# Design review: a minibinder for the tRNA-binding domain of methionine–tRNA ligase

An arginine stood out at this site, set among lysines, methionines and other nonpolar side chains. It belonged to the target, the tRNA-binding domain of methionine–tRNA ligase from Paracidovorax citrulli, which was paired with a 78-residue minibinder. All structures and outcomes here were computed predictions, untested by experiment.

Target sequence: DFAKIDLRIALIVNCEPVEGSTKLLRLTLDVGEGRHRNVFSGIASAYRPEELVGKLTVMVANLAPRKMKFGVSEGMVLAASHGDEKAHPGIHVLNPWPGATPGMRVR

Starting binder sequence: GPPETLEELLRESLARMDRSDPDEQFLIYDRFQFEALRYGLFTEEQERRFRAVPAEGEFDAEAFKRAMRELLEELERQ

That arginine, Arg66, initially formed a salt bridge with Asp30 in the binder's second helix. Along the same helix, Phe26 lay against target Phe40, Arg66, Met68 and Ser73, while Phe34 covered target Ile5, Val60, Met76 and Leu78. Binder Asp21 and Glu24 paired with target Lys23. Every mutation below was made in the binder, on the best design so far, and judged against that design.

## 1. Thr5Ser

Thr5 sat in a loop, with no steady target contact. The Thr5Ser variant's predicted affinity was maintained. Serine also stayed clear of the target, which probably explained the tolerance. A backbone hydrogen bond between binder Arg38 and target Asp1 disappeared at no evident cost. The mutation was not kept.

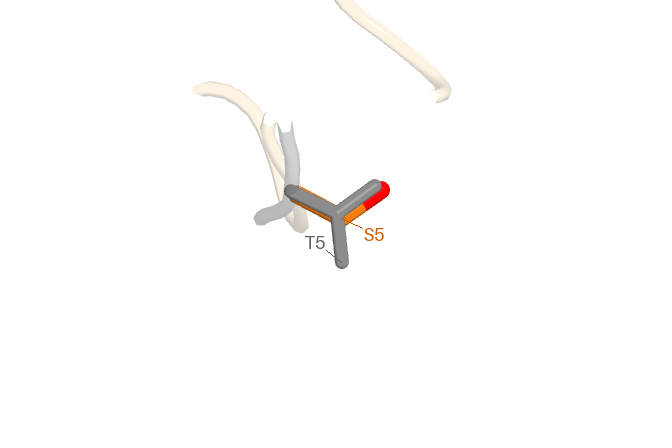
Thr5Ser, with the old side chain gray and the new one orange; target residues, blue in close-ups, were too distant to draw here. Dashes in these pictures mark polar contacts in a single prediction; some don't hold up in repeat predictions, and the text doesn't count them.

## 2. Leu37Phe

Leu37, in helix 2, rested against target Ile5. If Leu37Phe were made, binding would probably be compromised, according to the prediction. The ring only grazed Ile5, and binder Phe26 and Tyr29 lost contact with target Phe40 and Arg66, respectively. A flat, bulky ring apparently fitted this spot less well than leucine, which was retained.

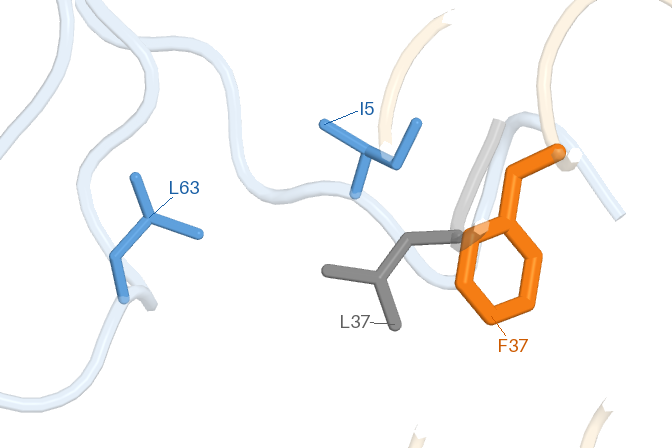
Leu37Phe beside target Ile5 and Leu63.

## 3. Asp30Glu, Arg51Gln and Pro54Val

Asp30 paired with target Arg66. Arg51, in helix 3, hydrogen-bonded to the backbone of target Asn62 and touched Ala64, while loop residue Pro54 skimmed target Pro65 through Lys67. With these mutations in place, the binder was predicted to bind as before.

Glu30 kept the salt bridge and reached target Met76, and Val54 met Arg66, but Gln51 made no lasting contact. Gains and losses may have cancelled. The starting design remained the best so far.

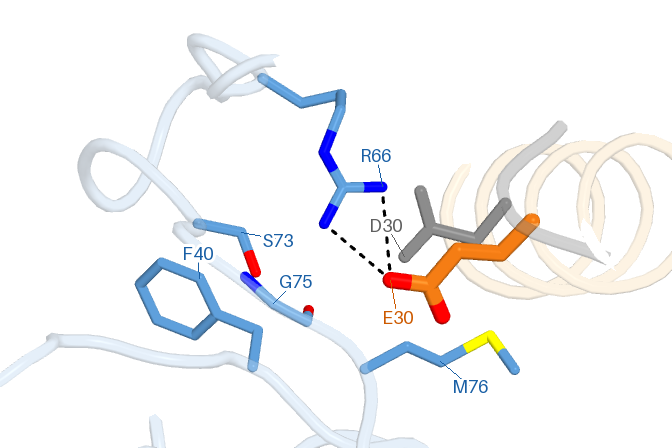
Asp30Glu among target Phe40, Arg66, Ser73, Gly75 and Met76.

## 4. Leu37Phe and Glu58Val

Leu37 touched target Ile5, whereas Glu58, in a loop, had no regular partner. Given both mutations, the model expected diminished binding. Phe37 did contact Ile5 this time, and Val58 met target Lys67, but binder Asp23 let go of target Ser21 and Leu24. Since Leu37Phe had been unfavorable alone, it was the likelier cause. Both mutations were dropped.

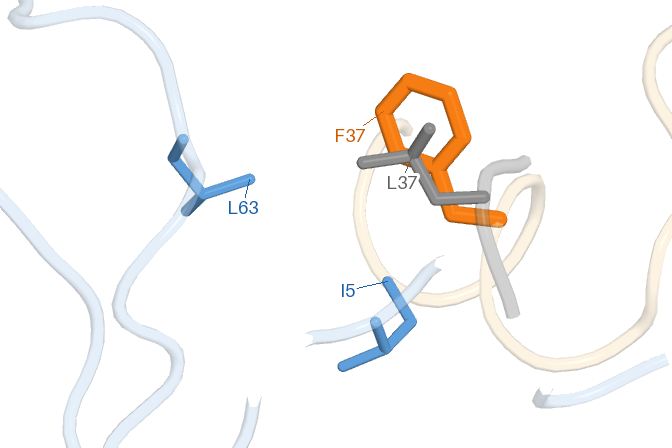
Leu37Phe in this double mutant, with target Ile5 and Leu63.

## 5. Asp30Glu, Gln33Glu and Arg38Ala

In helix 2, Asp30 paired with target Arg66, Gln33 brushed target Leu63 and Arg66, and Arg38 shared a backbone hydrogen bond with target Asp1. This variant's predicted affinity increased, and it became the best design so far.

Glu33 took over the Arg66 salt bridge and lay against Leu63, while Glu30 settled on target Met76 and Ala38 lightly touched target Ile5. In the binder's loop, Glu58 reached target Met68 and Lys69, and Phe59 gained a backbone hydrogen bond with target Lys67. Position 33 may have offered a better approach for an acid to Arg66, although no mutation was isolated.

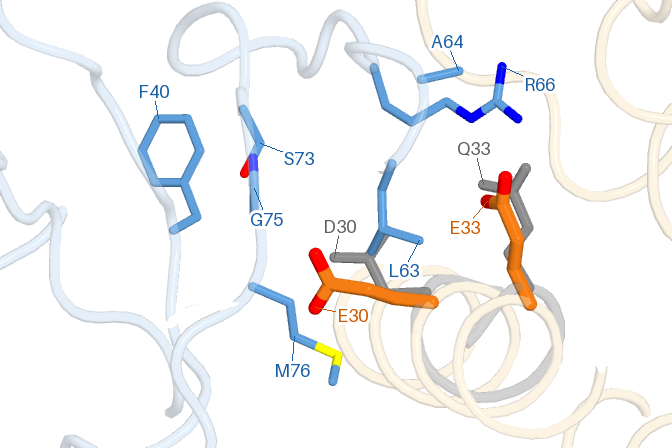
Asp30Glu and Gln33Glu near target Leu63, Ala64, Arg66 and Met76.

## 6. Asp23Leu and Glu33Tyr

Asp23, early in helix 2, hydrogen-bonded to target Ser21, and Glu33 engaged target Leu63 and Arg66. Were both replaced, the model indicated, binding would be severely compromised. Leu23 found target Leu24 and Met68, but Tyr33 scarcely reached Leu63. Neither side chain carried a charge, and the new nonpolar contacts probably could not repay the lost hydrogen bond and salt bridge. The design was set aside.

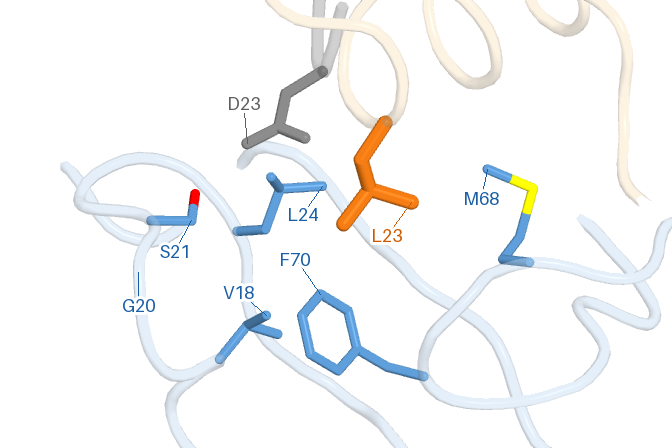
Asp23Leu with target Ser21, Leu24, Met68 and Phe70 among its neighbors.

## 7. Tyr29Phe and Ala61Gly

Tyr29, in helix 2, made only glancing contact with target Arg66, and Ala61, in helix 4, had no steady target contact. Once both were mutated, the binder was predicted to bind more tightly, and the pair was carried forward.

Phe29 lay against Arg66, while Gly61 remained off the interface. Removing the hydroxyl may have let the ring sit closer to the arginine, but an indirect effect of the more flexible glycine could not be excluded.

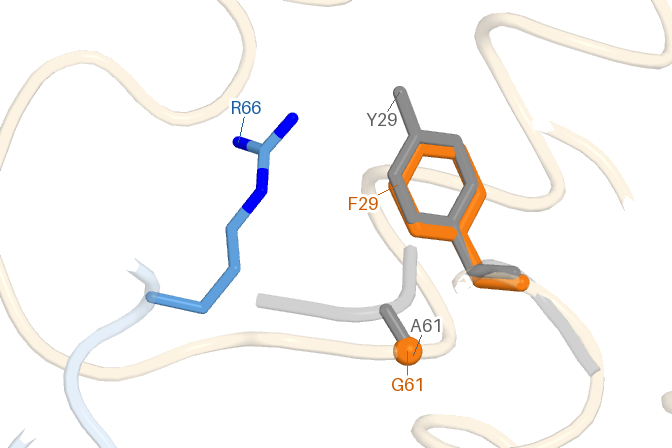
Tyr29Phe and Ala61Gly, shown with target Arg66.

## 8. Phe64Ser

Phe64, in helix 4, leaned on target Arg66. Given Phe64Ser, the model expected unaltered binding. Serine gave up that contact, while binder Arg51 gained one with target Ala64. The ring therefore seemed dispensable at the interface, but the mutation was not adopted.

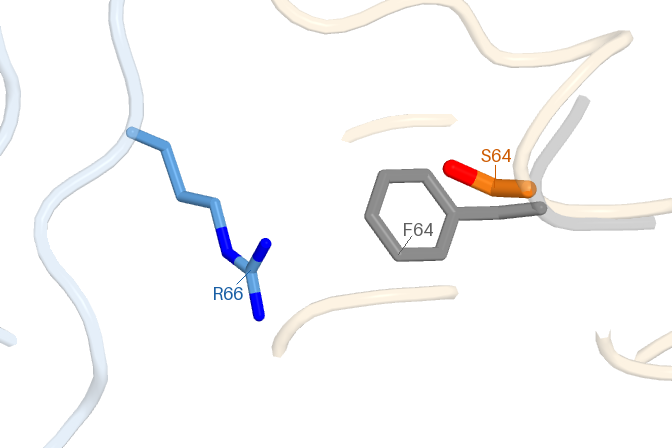
Phe64Ser and target Arg66.

## 9. Glu30Val, Arg51Tyr and Glu58Gln

Glu30 touched target Met76, Arg51 now only skimmed target Asn62 through Ala64 and Arg66, and Glu58 lay against target Met68 and Lys69. The variant's computed affinity decreased, and it was discarded.

Val30 and Gln58 kept the same partners, and Tyr51 brushed Arg66, so the contacts did not explain the decline. Removing two acids opposite a positively charged surface was one possible cause.

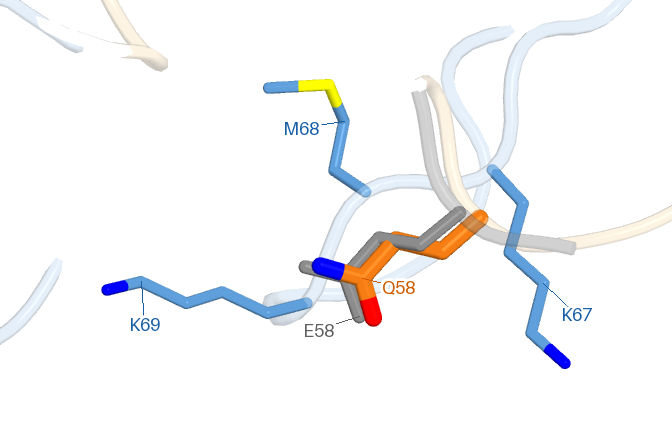
Glu58Gln alongside target Lys67, Met68 and Lys69.

## 10. Leu71Ala

Leu71, in helix 4, had no persistent contact with the target. If Leu71Ala were made, the model suggested, binding would be improved, and this became the best design so far.

Ala71 was also off the interface. Elsewhere, binder Glu33 gained a hydrogen bond to the backbone of target Ala64, the backbone of binder Ala52 bonded to target Arg66, and binder Phe26 regained target Ser73. Binder Phe64 left Arg66. The smaller side chain may have allowed the helices to settle differently against the target.

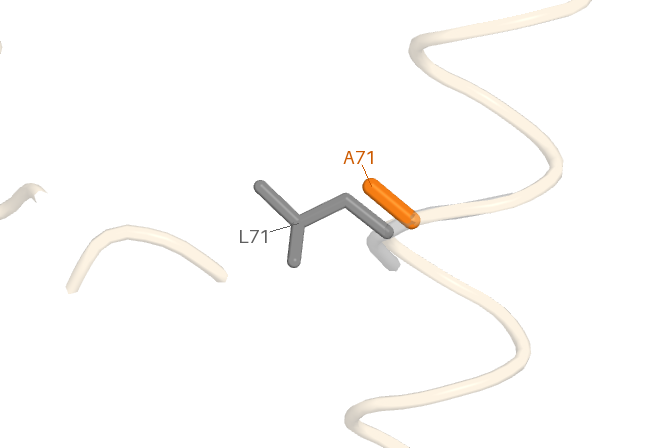
Leu71Ala, with no target residue near enough to draw.

## 11. Arg51Glu

Arg51 again hydrogen-bonded to the backbone of target Asn62. With Arg51Glu in place, the binder was predicted to bind more loosely. Glu51 merely grazed target Arg66, and the new hydrogen bonds from binder Glu33 and Ala52 vanished.

Glutamine had been tolerated here in design 3, among other mutations, so losing the Asn62 bond was perhaps less important than reversing the charge and disturbing the arrangement around Arg66. Arg51 stayed.

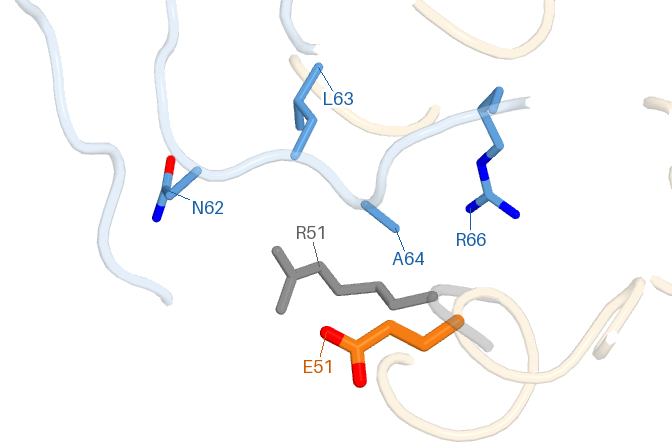
Arg51Glu near target Asn62, Leu63, Ala64 and Arg66.

## 12. Asp21Ser, Leu37Ile and Phe50Glu

Loop residue Asp21 paired with target Lys23, Leu37 touched target Lys4 and Ile5, and the backbone of Phe50, in helix 3, bonded to target Arg66. Given these mutations, the model expected diminished binding.

Ser21 lost the salt bridge, Ile37 kept leucine's partners, and Glu50 formed a salt bridge with Arg66. However, Arg66 lost its bonds to the binder backbone at positions 50 and 52. The new charge pair apparently did not offset these losses, and none of the mutations was kept.

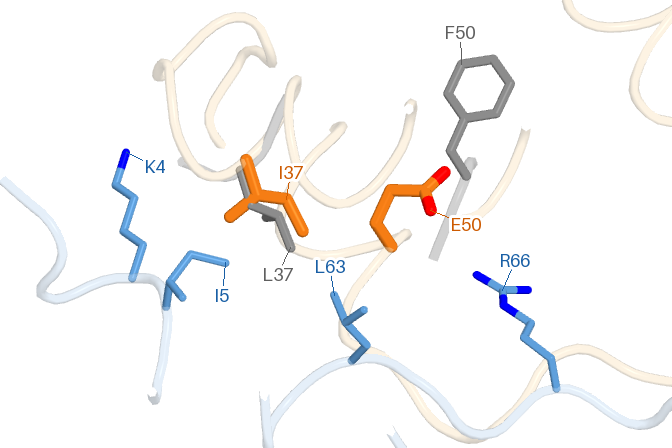
Leu37Ile and Phe50Glu with target Lys4, Ile5, Leu63 and Arg66.

## 13. Leu27Thr and Glu33Met

Leu27, in helix 2, nestled against target Leu24 and Gly42, while Glu33 engaged target Leu63, Ala64 and Arg66. The variant's predicted affinity decreased sharply, and it was rejected.

The shorter Thr27 hardly reached leucine's partners, and Met33 held no steady contact. Poorer nonpolar packing and the missing carboxylate probably both contributed, in unknown shares.

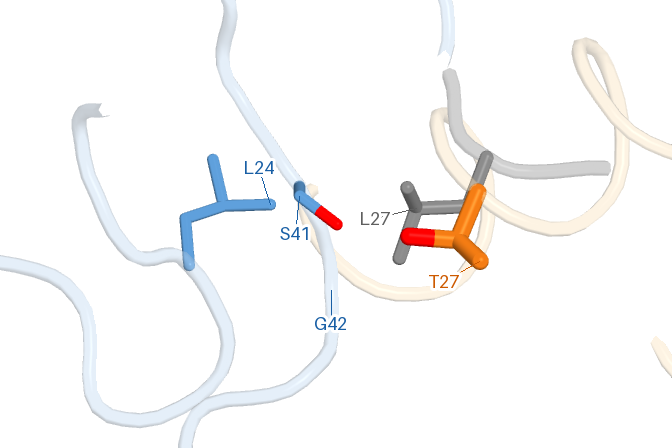
Leu27Thr facing target Leu24, Ser41 and Gly42.

## 14. Phe26Met and Phe50Arg

Phe26 lay against target Arg66, Met68 and Ser73, and Phe50 offered its backbone to Arg66. If both mutations were made, modelled binding would be greatly compromised.

Met26 retained Arg66 and Met68, but Arg50 had no stable partner. The binder shifted on the target, breaking the links from its Asp21 and Asp23 to target Lys23 and Ser21, respectively. Loss of the ring, repulsion between Arg50 and Arg66, or both may have displaced it. Both phenylalanines were retained.

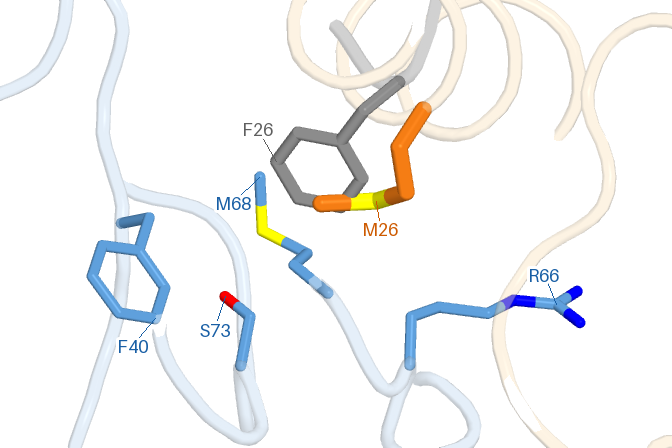
Phe26Met among target Phe40, Arg66, Met68 and Ser73.

## 15. Leu37Tyr and Glu47Gln

Leu37 contacted target Lys4 and Ile5, and Glu47, in helix 3, formed a salt bridge with that lysine. Once both were replaced, the binder was predicted to bind far more loosely.

Tyr37 touched target Ile5 and Leu63, and Gln47 met target Phe2, but neither held Lys4. The result echoed the earlier trouble with a ring at position 37, perhaps compounded by the lost charge pair. The design was not carried forward.

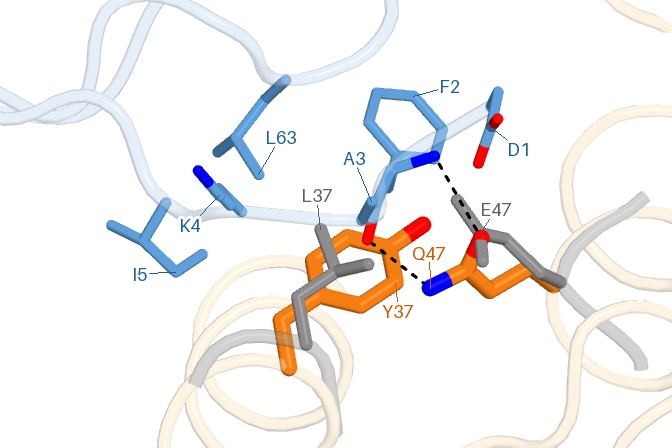
Leu37Tyr and Glu47Gln beside target Asp1 through Ile5 and Leu63.

## 16. Glu30Asp, Glu33Gln and Ala38Arg

These mutations restored the starting residues at three positions. Glu30 had been touching target Met76, Glu33 engaging target Leu63, Ala64 and Arg66, and Ala38 brushing target Ile5. Given the reversion, the model expected greatly diminished binding.

Asp30 recovered the Arg66 salt bridge, but Gln33 and Arg38 made only faint contacts, and Arg66 lost its bonds to the binder backbone. This suggested that the whole arrangement around Arg66 mattered more than simply having a salt bridge. The reversion was dropped.

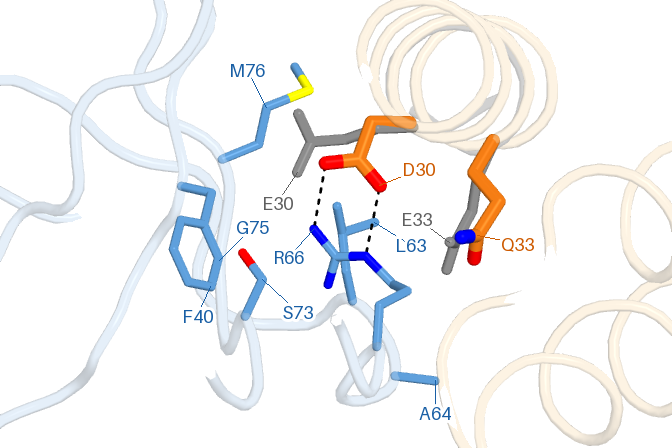
Glu30Asp and Glu33Gln near target Leu63, Ala64, Arg66 and Met76.

## The final design and what the predictions favored

Design 10 was the best overall, with a confidently modelled interface and far better predicted binding than the start. It carried Tyr29Phe, Asp30Glu, Gln33Glu, Arg38Ala, Ala61Gly and Leu71Ala.

Final binder sequence: GPPETLEELLRESLARMDRSDPDEQFLIFERFEFEALAYGLFTEEQERRFRAVPAEGEFDGEAFKRAMREALEELERQ

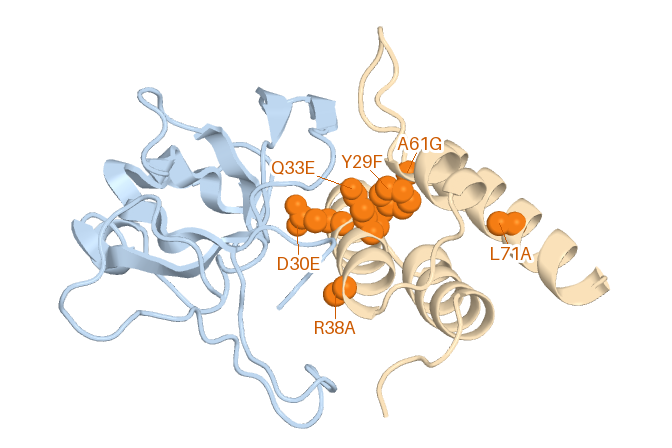
The final complex, with the target pale blue, the binder pale orange and side chains that differ from the start as orange spheres.

The predictions favored a binder that surrounded target Arg66 with a glutamate at position 33, backbone hydrogen bonds from positions 50 and 52, and aromatic residues at 26 and 59. Every design that replaced Glu33 fared far worse, although each also carried other mutations.

The favored design covered the target's nonpolar surface from helix 2, with Leu27 on target Leu24 and Gly42, Glu30 against Met76, Leu37 on Ile5, and Phe34, never varied, on the patch around Val60. Its acids met the polar residues: binder Asp21 and Glu24 paired with target Lys23, Glu47 with Lys4, and Asp23 with Ser21. Away from the interface, alanine was preferred to leucine at binder position 71.

The clearest things to avoid were phenylalanine at binder position 37 and glutamate at 51, each predicted to weaken binding on its own. Combined mutations argued, less directly, against tyrosine at 37, shortening Leu27, replacing Phe26 or Phe50, and removing the acids that faced the target's basic residues.